Designing a minibinder against a bacterial GHMP kinase C-terminal domain-containing protein

Target sequence: MIQDETCRKRARHVVTEKKRTIKAVKFLKDDKMEEIGALMKASHLSLKNDYEVTGFELDTLAEAAWLHPGTIGSRMTGAGFGGCTISIVKEKQLASFIEETGSIYQEKTGIQASFYTAGIGGGARELTKEEV

Starting binder sequence: MEARLYRRGGQLYLTLTGDNGERYVLIAARVDDDDDDDDDDEALEEAFLKAASFFLPLADFKYVQ

Computed backbone of the complex, before any changes:
């Protein structure tokens, strides 16, 4: 039954996401940033394929972020207002991340993404695309 | 790894500093909906905090208003 398969996929997402959260805490404490990035990508793909709550715009933005060399990881976060991705990015490459990820996203979607930071002190104040 | 999450000046701050001094920033990107979208900053902030909690137990950082 399609409804049974949908329920099974959603349960799989919930169970595996909980396990990823536990692993992420351990990897963060051990400075295993590449492993954290892999968990973020796995979370996004689980949201896309099992929970089925992403869309073209969110997938395009996450995929563009995954291509940038400064990106540790990226995934969809939350829902309820159109959607956002959340990314962990090396501080020194933040400006190029915004410019290049935004450019790829705009090229593929025609939409200009808005970027918001929870940055280090100081760096958050420079997140307009002209100031990047 | 040191992690801090706090709010200052209407901005959320999540900084990660590795043992080698490498610094990382958490950044949200909104798909940038049309003008009649619910641009509820509280909903964006909640989504950002939920994403941050994916990586950090609440006991590992402080929320600063």
């Amino acid at each position: 039954m399609i409804q049974d398969e949908t329920c099974r996929k959603r349960a799989r997402h919930v169970v595996t996401e909980k396990k990823r959260t536990i692993k992420a805490v351990k990897f963060l404490k051990d400075d295993k940033m590449e492993e954290i990035g892999a968990l973020m990508k796995a979370s996004h793909l689980s949201l896309k394929n099992d929970y089925e709550v992403t869309g073209f715009e969110l997938d395009t933005l996450a995929e563009a972020a995954w291509l940038h060399p400064g990106t540790i990881g990226s995934r969809m976060t939350g829902a309820g207002f159109g959607g956002c991705t959340i990314s962990i990015v090396k501080e020194k490459q933040l400006a190029s991340f915004i410019e290049e990820t935004g450019s790829i996203y705009q090229e593929k979607t025609g939409i200009q993404a808005s970027f918001y930071t929870a940055g280090i002190g100081g760096g958050a104040r420079e997140l307009t695309k002209e100031e990047v | 790894m040191e992690a801090r999450l706090y709010r200052r000046g209407g901005q959320l701050y999540l900084t990660l500093t590795g043992d080698n001094g490498e610094r990382y920033v958490l950044i949200a990107a909104r798909v940038d909906d049309d003008d009649d979208d619910d641009d509820d900053d509280e909903a964006l902030e909640e989504a950002f905090l939920k994403a941050a909690s994916f990586f950090l137990p609440l006991a590992d950082f402080k929320y600063v208003q």

All structures and binding effects described here are inferred by computation rather than observed.

Round 1 substitutes Y13L+Y24L+I27M+L56Q in the binder. Against the incumbent, the best design so far and here the starting one, its predicted binding is judged worse. On the binder's third strand, the smaller Leu24 loses target Val89, while Met27 trades packing against target Ser87 for Tyr116 and Thr117. In the binder's helix, polar Gln56 gives up leucine's contact with target Leu28. Lost hydrophobic packing may contribute, but no substitution is isolated.

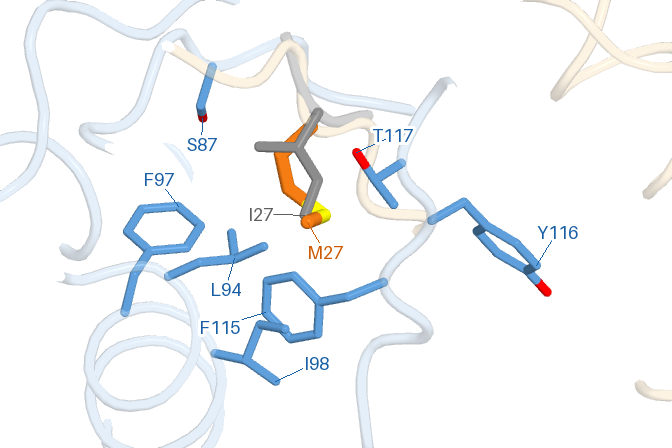
I27M with target Ser87, Leu94, Phe97 and Tyr116, showing the old side chain in gray, the new in orange and target residues in blue. In every panel, a dashed line is a polar contact in that particular model; the description keeps to bonds found in a majority of the models.

Round 2 tries E22Q+L44W, predicted to bind about as well as the incumbent. Binder Gln22 only grazes target Lys90, as glutamate did. Helix residue Trp44 keeps target Phe81 and Tyr116 and adds Cys84, so this site seems to accept a large ring without rewarding it.

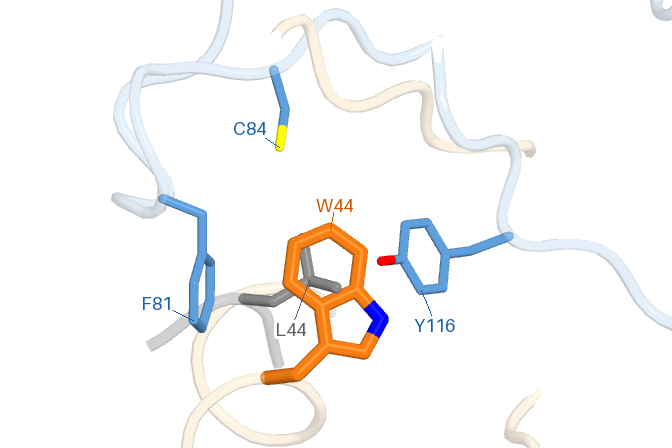
L44W with target Phe81, Cys84 and Tyr116.

After Y13V+D19K+V31P+D33N in round 3, the modelled interface is about as stable as before. Binder Lys19 removes a like-charge pairing with target Asp31, and Val13 settles against target Ala118 and Gly119. However, Pro31 in a binder loop, lacking an amide hydrogen, loses the backbone hydrogen bonds to target Gly83 and Tyr105. Gains and losses may cancel.

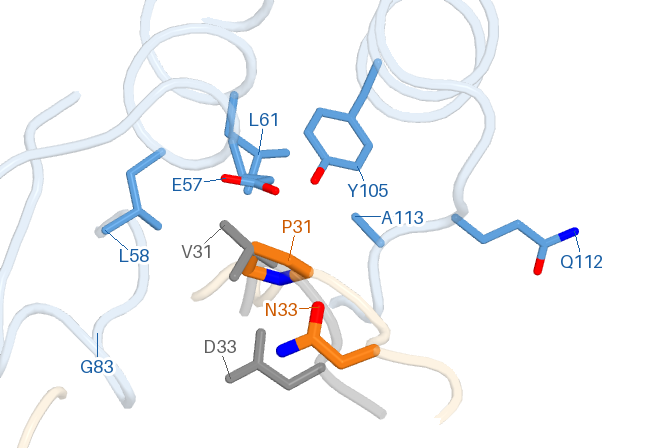
V31P and D33N with target Glu57, Leu58, Leu61, Gly83 and Tyr105.

For L14I+A29M in round 4, the interface is expected to bind much as it did. Binder Ile14 reaches target Ala118, and Met29 adds target Phe97 while keeping its backbone bond to Thr85. Extra contact alone evidently need not improve a design.

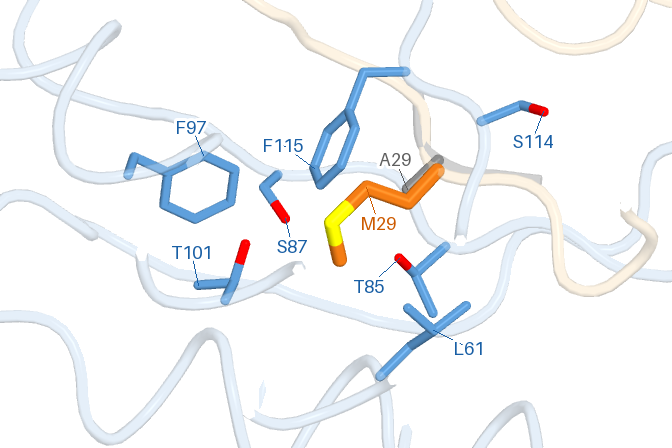
A29M with target Leu61, Thr85, Phe97 and Phe115.

Round 5, V25R+A28P, is predicted to enhance affinity and becomes the incumbent. Both positions lie on the binder's third strand. Arg25 preserves valine's contacts with target Val89, Glu91 and Leu94, and its long side chain also hydrogen-bonds to the backbone of target Ala118 and Gly119. Pro28 keeps the backbone bond to target Tyr116 and now packs against that residue and Ile86. The pose shifts too, so the gain may extend beyond these contacts.

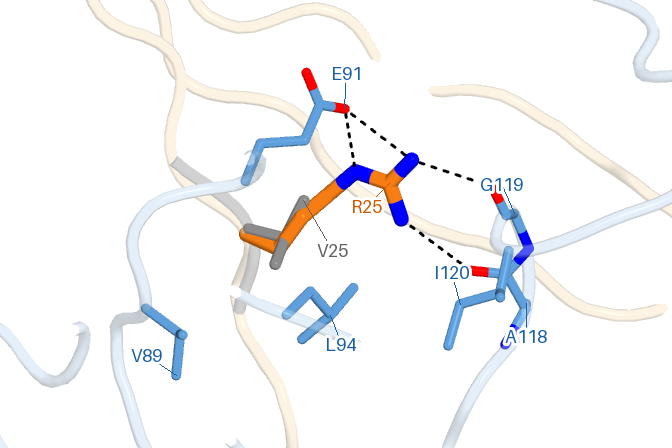
V25R with target Val89, Glu91, Leu94, Ala118 and Gly119.

Round 6 brings L5R+Y6F+R30E+L44M, and its computed binding falls below the incumbent's. Binder Arg30 packed against target Phe81 and hydrogen-bonded to its backbone. Glu30 does neither, plausibly because it is shorter and cannot donate such a bond. Met44 also loses target Ser114, and the pose moves.

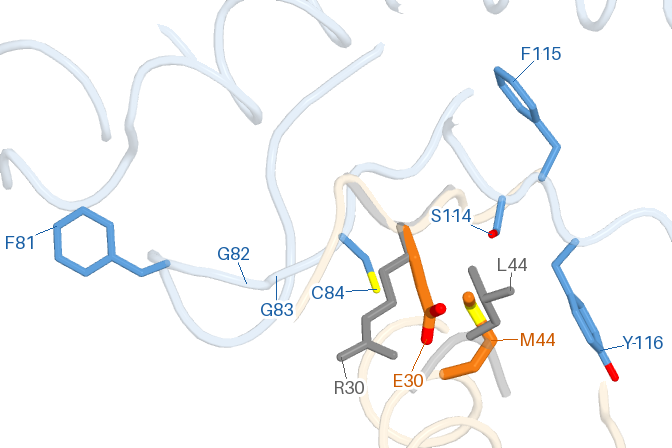
R30E and L44M with target Phe81, Cys84, Ser114 and Tyr116.

Round 7, Y24D+I27Y+D32N+F61W, gives a far worse predicted binder. It cannot be placed reliably on the target, so its contacts are unknown. Aspartate would put a charge where binder Tyr24 lay against hydrophobic target Met33, Ile72 and Ile88, and Tyr27 may crowd the space isoleucine occupied beside target Leu94 and Phe97.

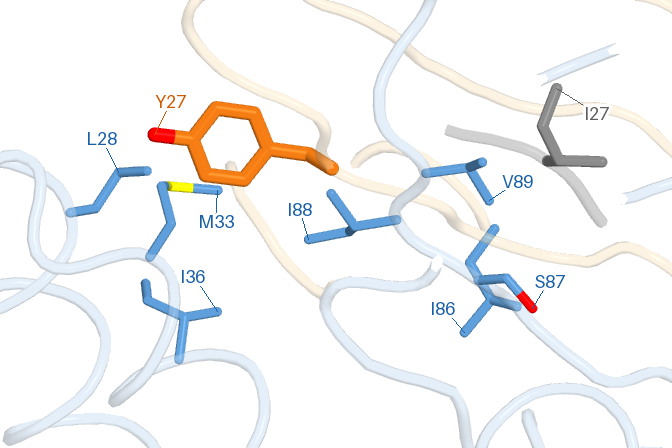
I27Y, laid onto the earlier design's pose, with target Ile86, Ser87, Ile88 and Val89.

With Y24F+D40A+P57R in round 8, the modelled interface is more stable, and this becomes the incumbent. Binder Phe24 keeps all of tyrosine's packing partners, while helix residues Ala40 and Arg57 make no lasting target contact. Dropping a hydroxyl may suit the hydrophobic patch, but the contacts do not explain the gain.

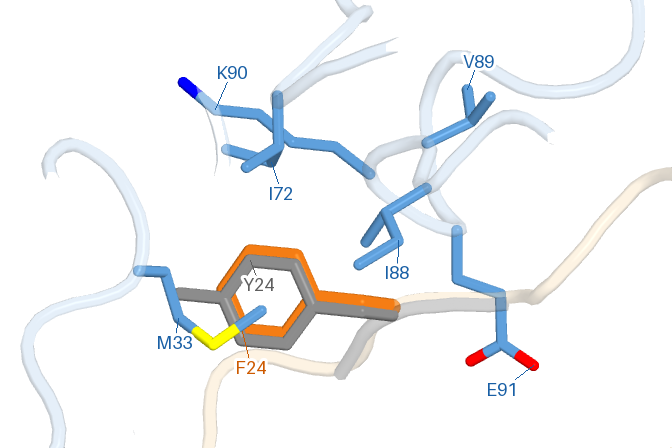
Y24F with target Met33, Ile72, Ile88, Val89 and Lys90.

For F48K+L58I in round 9, the interface is expected to bind worse. In the binder's helix, Ile58 adds target Leu28 to its contact with Val25, but Lys48 abandons target Tyr116. Replacing an aromatic contact with a charged side chain is the likelier cost.

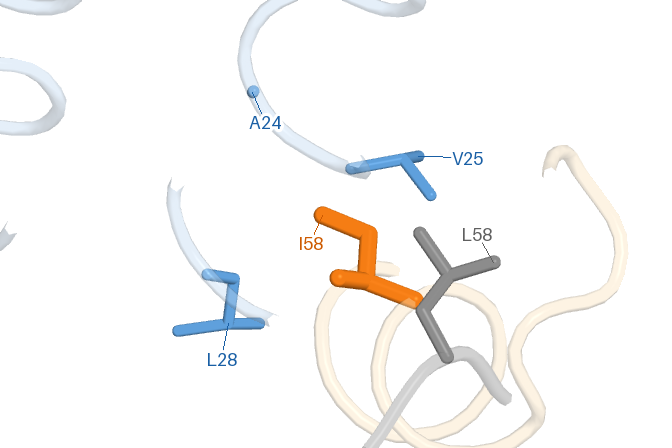
L58I with target Ala24, Val25 and Leu28.

Round 10, L16R+L56I, is predicted to reduce affinity sharply. On the binder's second strand, Arg16 forms a salt bridge with target Asp31, where leucine only brushed Met33. Binder position 56 is out of contact before and after. Meanwhile, binder Met1 loses target Leu28 and Met33, suggesting that the new charge disturbs a hydrophobic cluster worth more than the salt bridge.

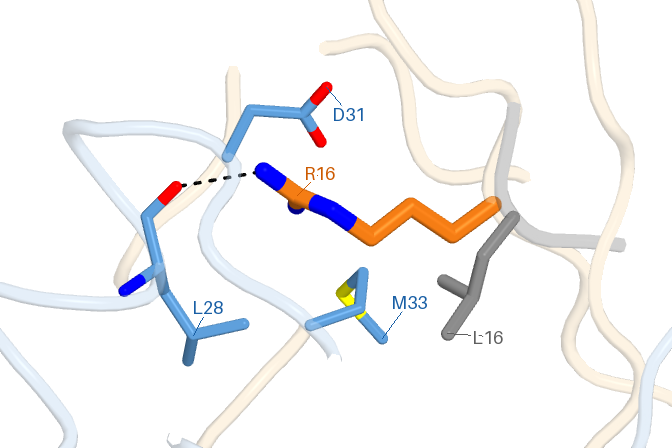
L16R with target Leu28, Asp31 and Met33.

Round 11 tests E22K+R25E+A47Y+A59G, whose predicted binding is judged worse than the incumbent's. Binder Glu25 loses arginine's bond to the target Ala118 backbone and brings a negative charge near target Glu91, a probable repulsion. In the binder's helix, bulky Tyr47 leaves target Cys84 for Thr77 and Gly78.

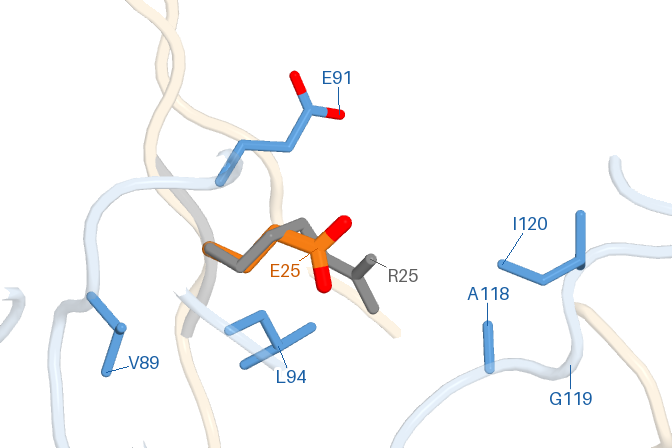
R25E with target Val89, Glu91, Leu94 and Ala118.

Round 12, R25V+F54I, yields a weaker predicted binder than the incumbent. Binder Val25 keeps the backbone pairing with target Val89 but reaches neither Leu94 nor Ala118. Ile54 loses the packing phenylalanine made with target Ala24. Together with rounds 5 and 11, this points to arginine's value at position 25, although it never changes alone.

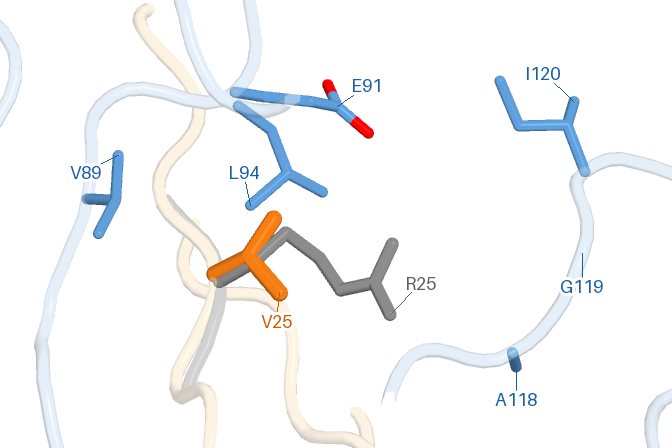
R25V with target Val89, Glu91, Leu94 and Ala118.

After Y13I+D33E+S53N+D60N in round 13, the modelled interface is roughly as stable as before. Binder Ile13 retains target Ala118 but loses Gly119 and Ala124, while nearby binder Gln11 gains a hydrogen bond to the Ala118 backbone, perhaps compensating. The other substituted positions have little or no target contact.

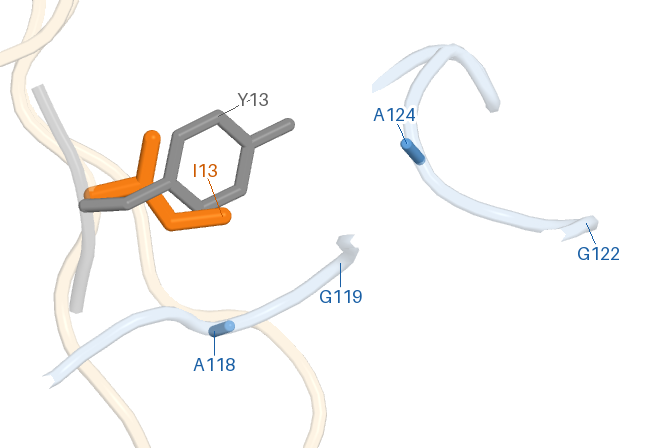
Y13I with target Ala118, Gly119 and Ala124.

For F24Y+A29Y+A59D in round 14, the interface is expected to bind far worse. Binder Tyr24 has the same partners as phenylalanine. Tyr29 adds target Leu61 and Phe97, but binder Ile27 loses Phe97 and binder Val31 loses its backbone bond to target Gly83. Since flexible methionine was tolerated at position 29, the rigid ring may be prying the strand out of place.

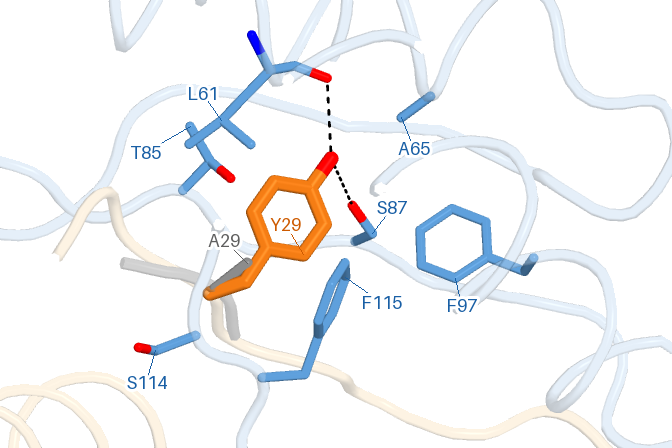
A29Y with target Leu61, Thr85, Phe97 and Phe115.

Round 15, L12F+L16E+D32K+A47V, is predicted to cut affinity greatly. Binder Val47 still meets target Cys84, but the pose shifts and Phe12 loses the backbone bond to target Tyr116. Glu16 makes no lasting contact, and binder Met1 again leaves target Leu28 and Met33. Both charges tried at position 16 accompany this loss, suggesting that the site should stay hydrophobic.

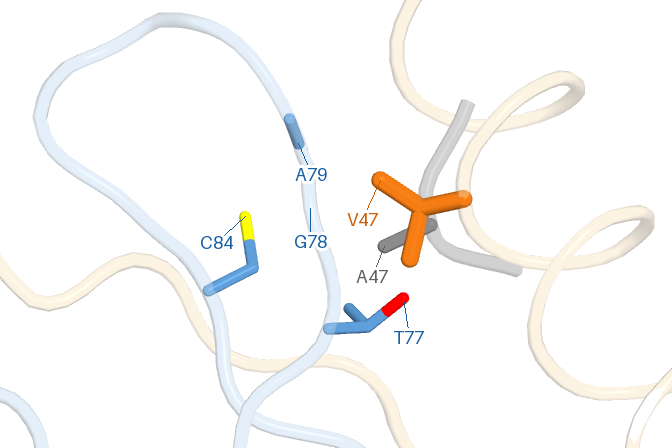
A47V with target Thr77, Gly78, Ala79 and Cys84.

Round 16 introduces Y13L+R23I+L56F, and its computed binding is poorer than the incumbent's. Binder Leu13 loses target Ala124, Ile23 keeps arginine's contacts with target Glu91, and Phe56 stays off the target. Isoleucine at position 13 also lost Ala124 without an overall penalty, so the contacts leave this result largely unexplained.

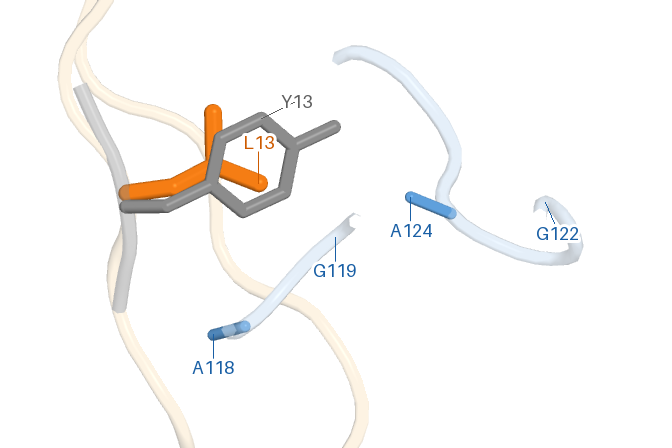
Y13L with target Ala118, Gly119 and Ala124.

Round 17, R7Q+R8Q+F24M+D32P, gives a better predicted binder and becomes the incumbent. On the binder's first strand, Gln7 keeps target Leu127 and adds backbone pairing and side-chain hydrogen bonding with target Arg125, which may have repelled the old arginine. Gln8 trades a bond to the target Ile120 backbone for bonds to Gly119, Gly121 and Gly122, an exposed backbone well suited to an amide. Met24 retains target Met33, Ile72 and Ile88, and Pro32 packs against target Ile111, which aspartate only grazed. The credit cannot be divided among them.

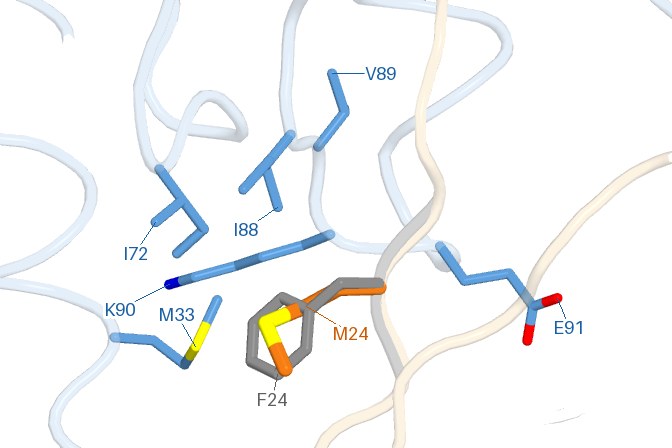
F24M with target Met33, Ile72 and Ile88.

With Q7W+D19Y+F61D+Y63Q in round 18, the modelled interface is less stable. Binder Trp7 keeps its backbone pairing with target Arg125 but loses the side-chain hydrogen bond. Near the binder's C-terminus, Asp61 and Gln63 give up the aromatic packing against target Thr128 and Lys129. These losses apparently outweigh any benefit from Tyr19 removing the like charge beside target Asp31.

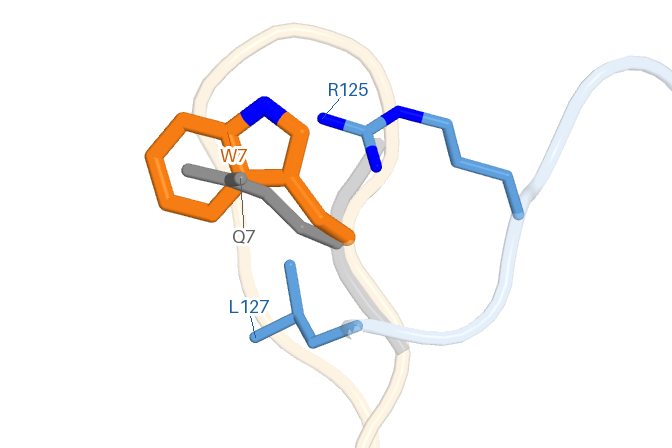
Q7W with target Arg125 and Leu127.

For M1Y+Y6K+F61W+V64N in round 19, the interface is expected to bind worse. Binder Tyr1 gains a backbone bond to target Asp31 but loses Met33. Lys6 no longer packs against target Arg125 and Glu126, and Trp61 and Asn64 lose their hold on the target. The binder's grip on the target's C-terminal stretch seems to loosen, and even another aromatic residue does not stand in for Phe61 here.

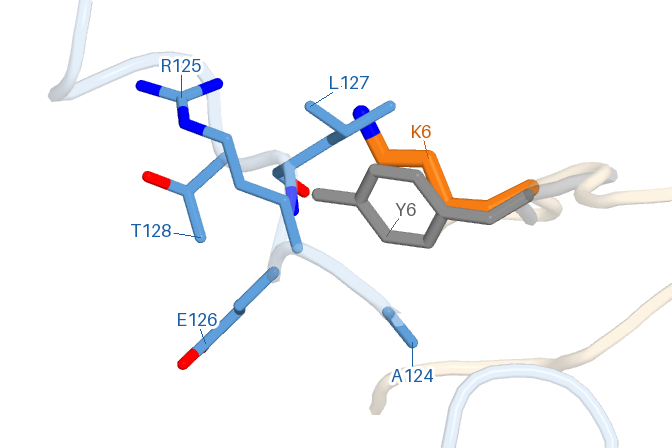
Y6K with target Arg125, Glu126 and Leu127.

The best design overall comes from round 17. It carries R7Q+R8Q+Y24M+V25R+A28P+D32P+D40A+P57R relative to the start and is predicted to bind far better, with a confidently modelled interface.

Final binder sequence: MEARLYQQGGQLYLTLTGDNGERMRLIPARVPDDDDDDDADEALEEAFLKAASFFLRLADFKYVQ

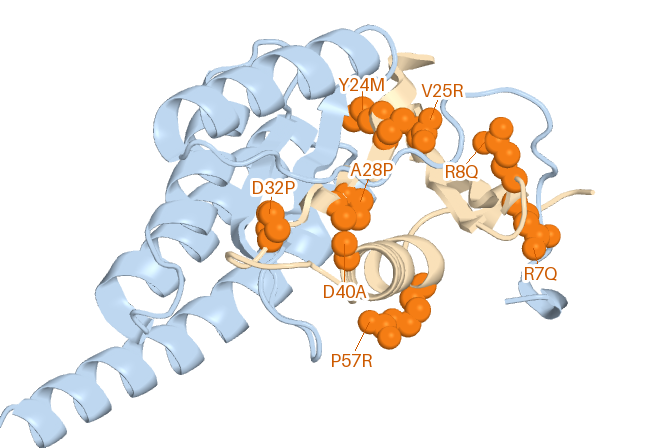
The final complex, with the target pale blue, the binder pale orange and side chains that differ from the start as orange spheres.

For this target, the predictions favor a binder whose residues 23 to 31 pair backbone to backbone with the target strand running from Gly83 to Glu91, and with target Ser114 and Tyr116. Along this binder segment, they favor a hydrophobic methionine or phenylalanine at 24, arginine at 25 reaching the target backbone, isoleucine at 27, proline at 28, alanine or flexible methionine at 29, and arginine at 30 beside target Phe81.

Around that core, they favor glutamines at binder positions 7 and 8 to hydrogen-bond with target Arg125 and the glycine-rich loop before it. Binder Tyr6, Phe61, Tyr63 and Val64 cover the target's C-terminal stretch, while Met1, Leu16 and the helix residues Phe48 and Phe54 appear best kept hydrophobic.

The predictions argue against charge at binder positions 16 and 48, acids at 24, 25 and 30, and tyrosine at 27 or 29, though each was tried only alongside other substitutions. They give little reason to add a contact if it displaces the backbone pairing or hydrophobic packing already in place.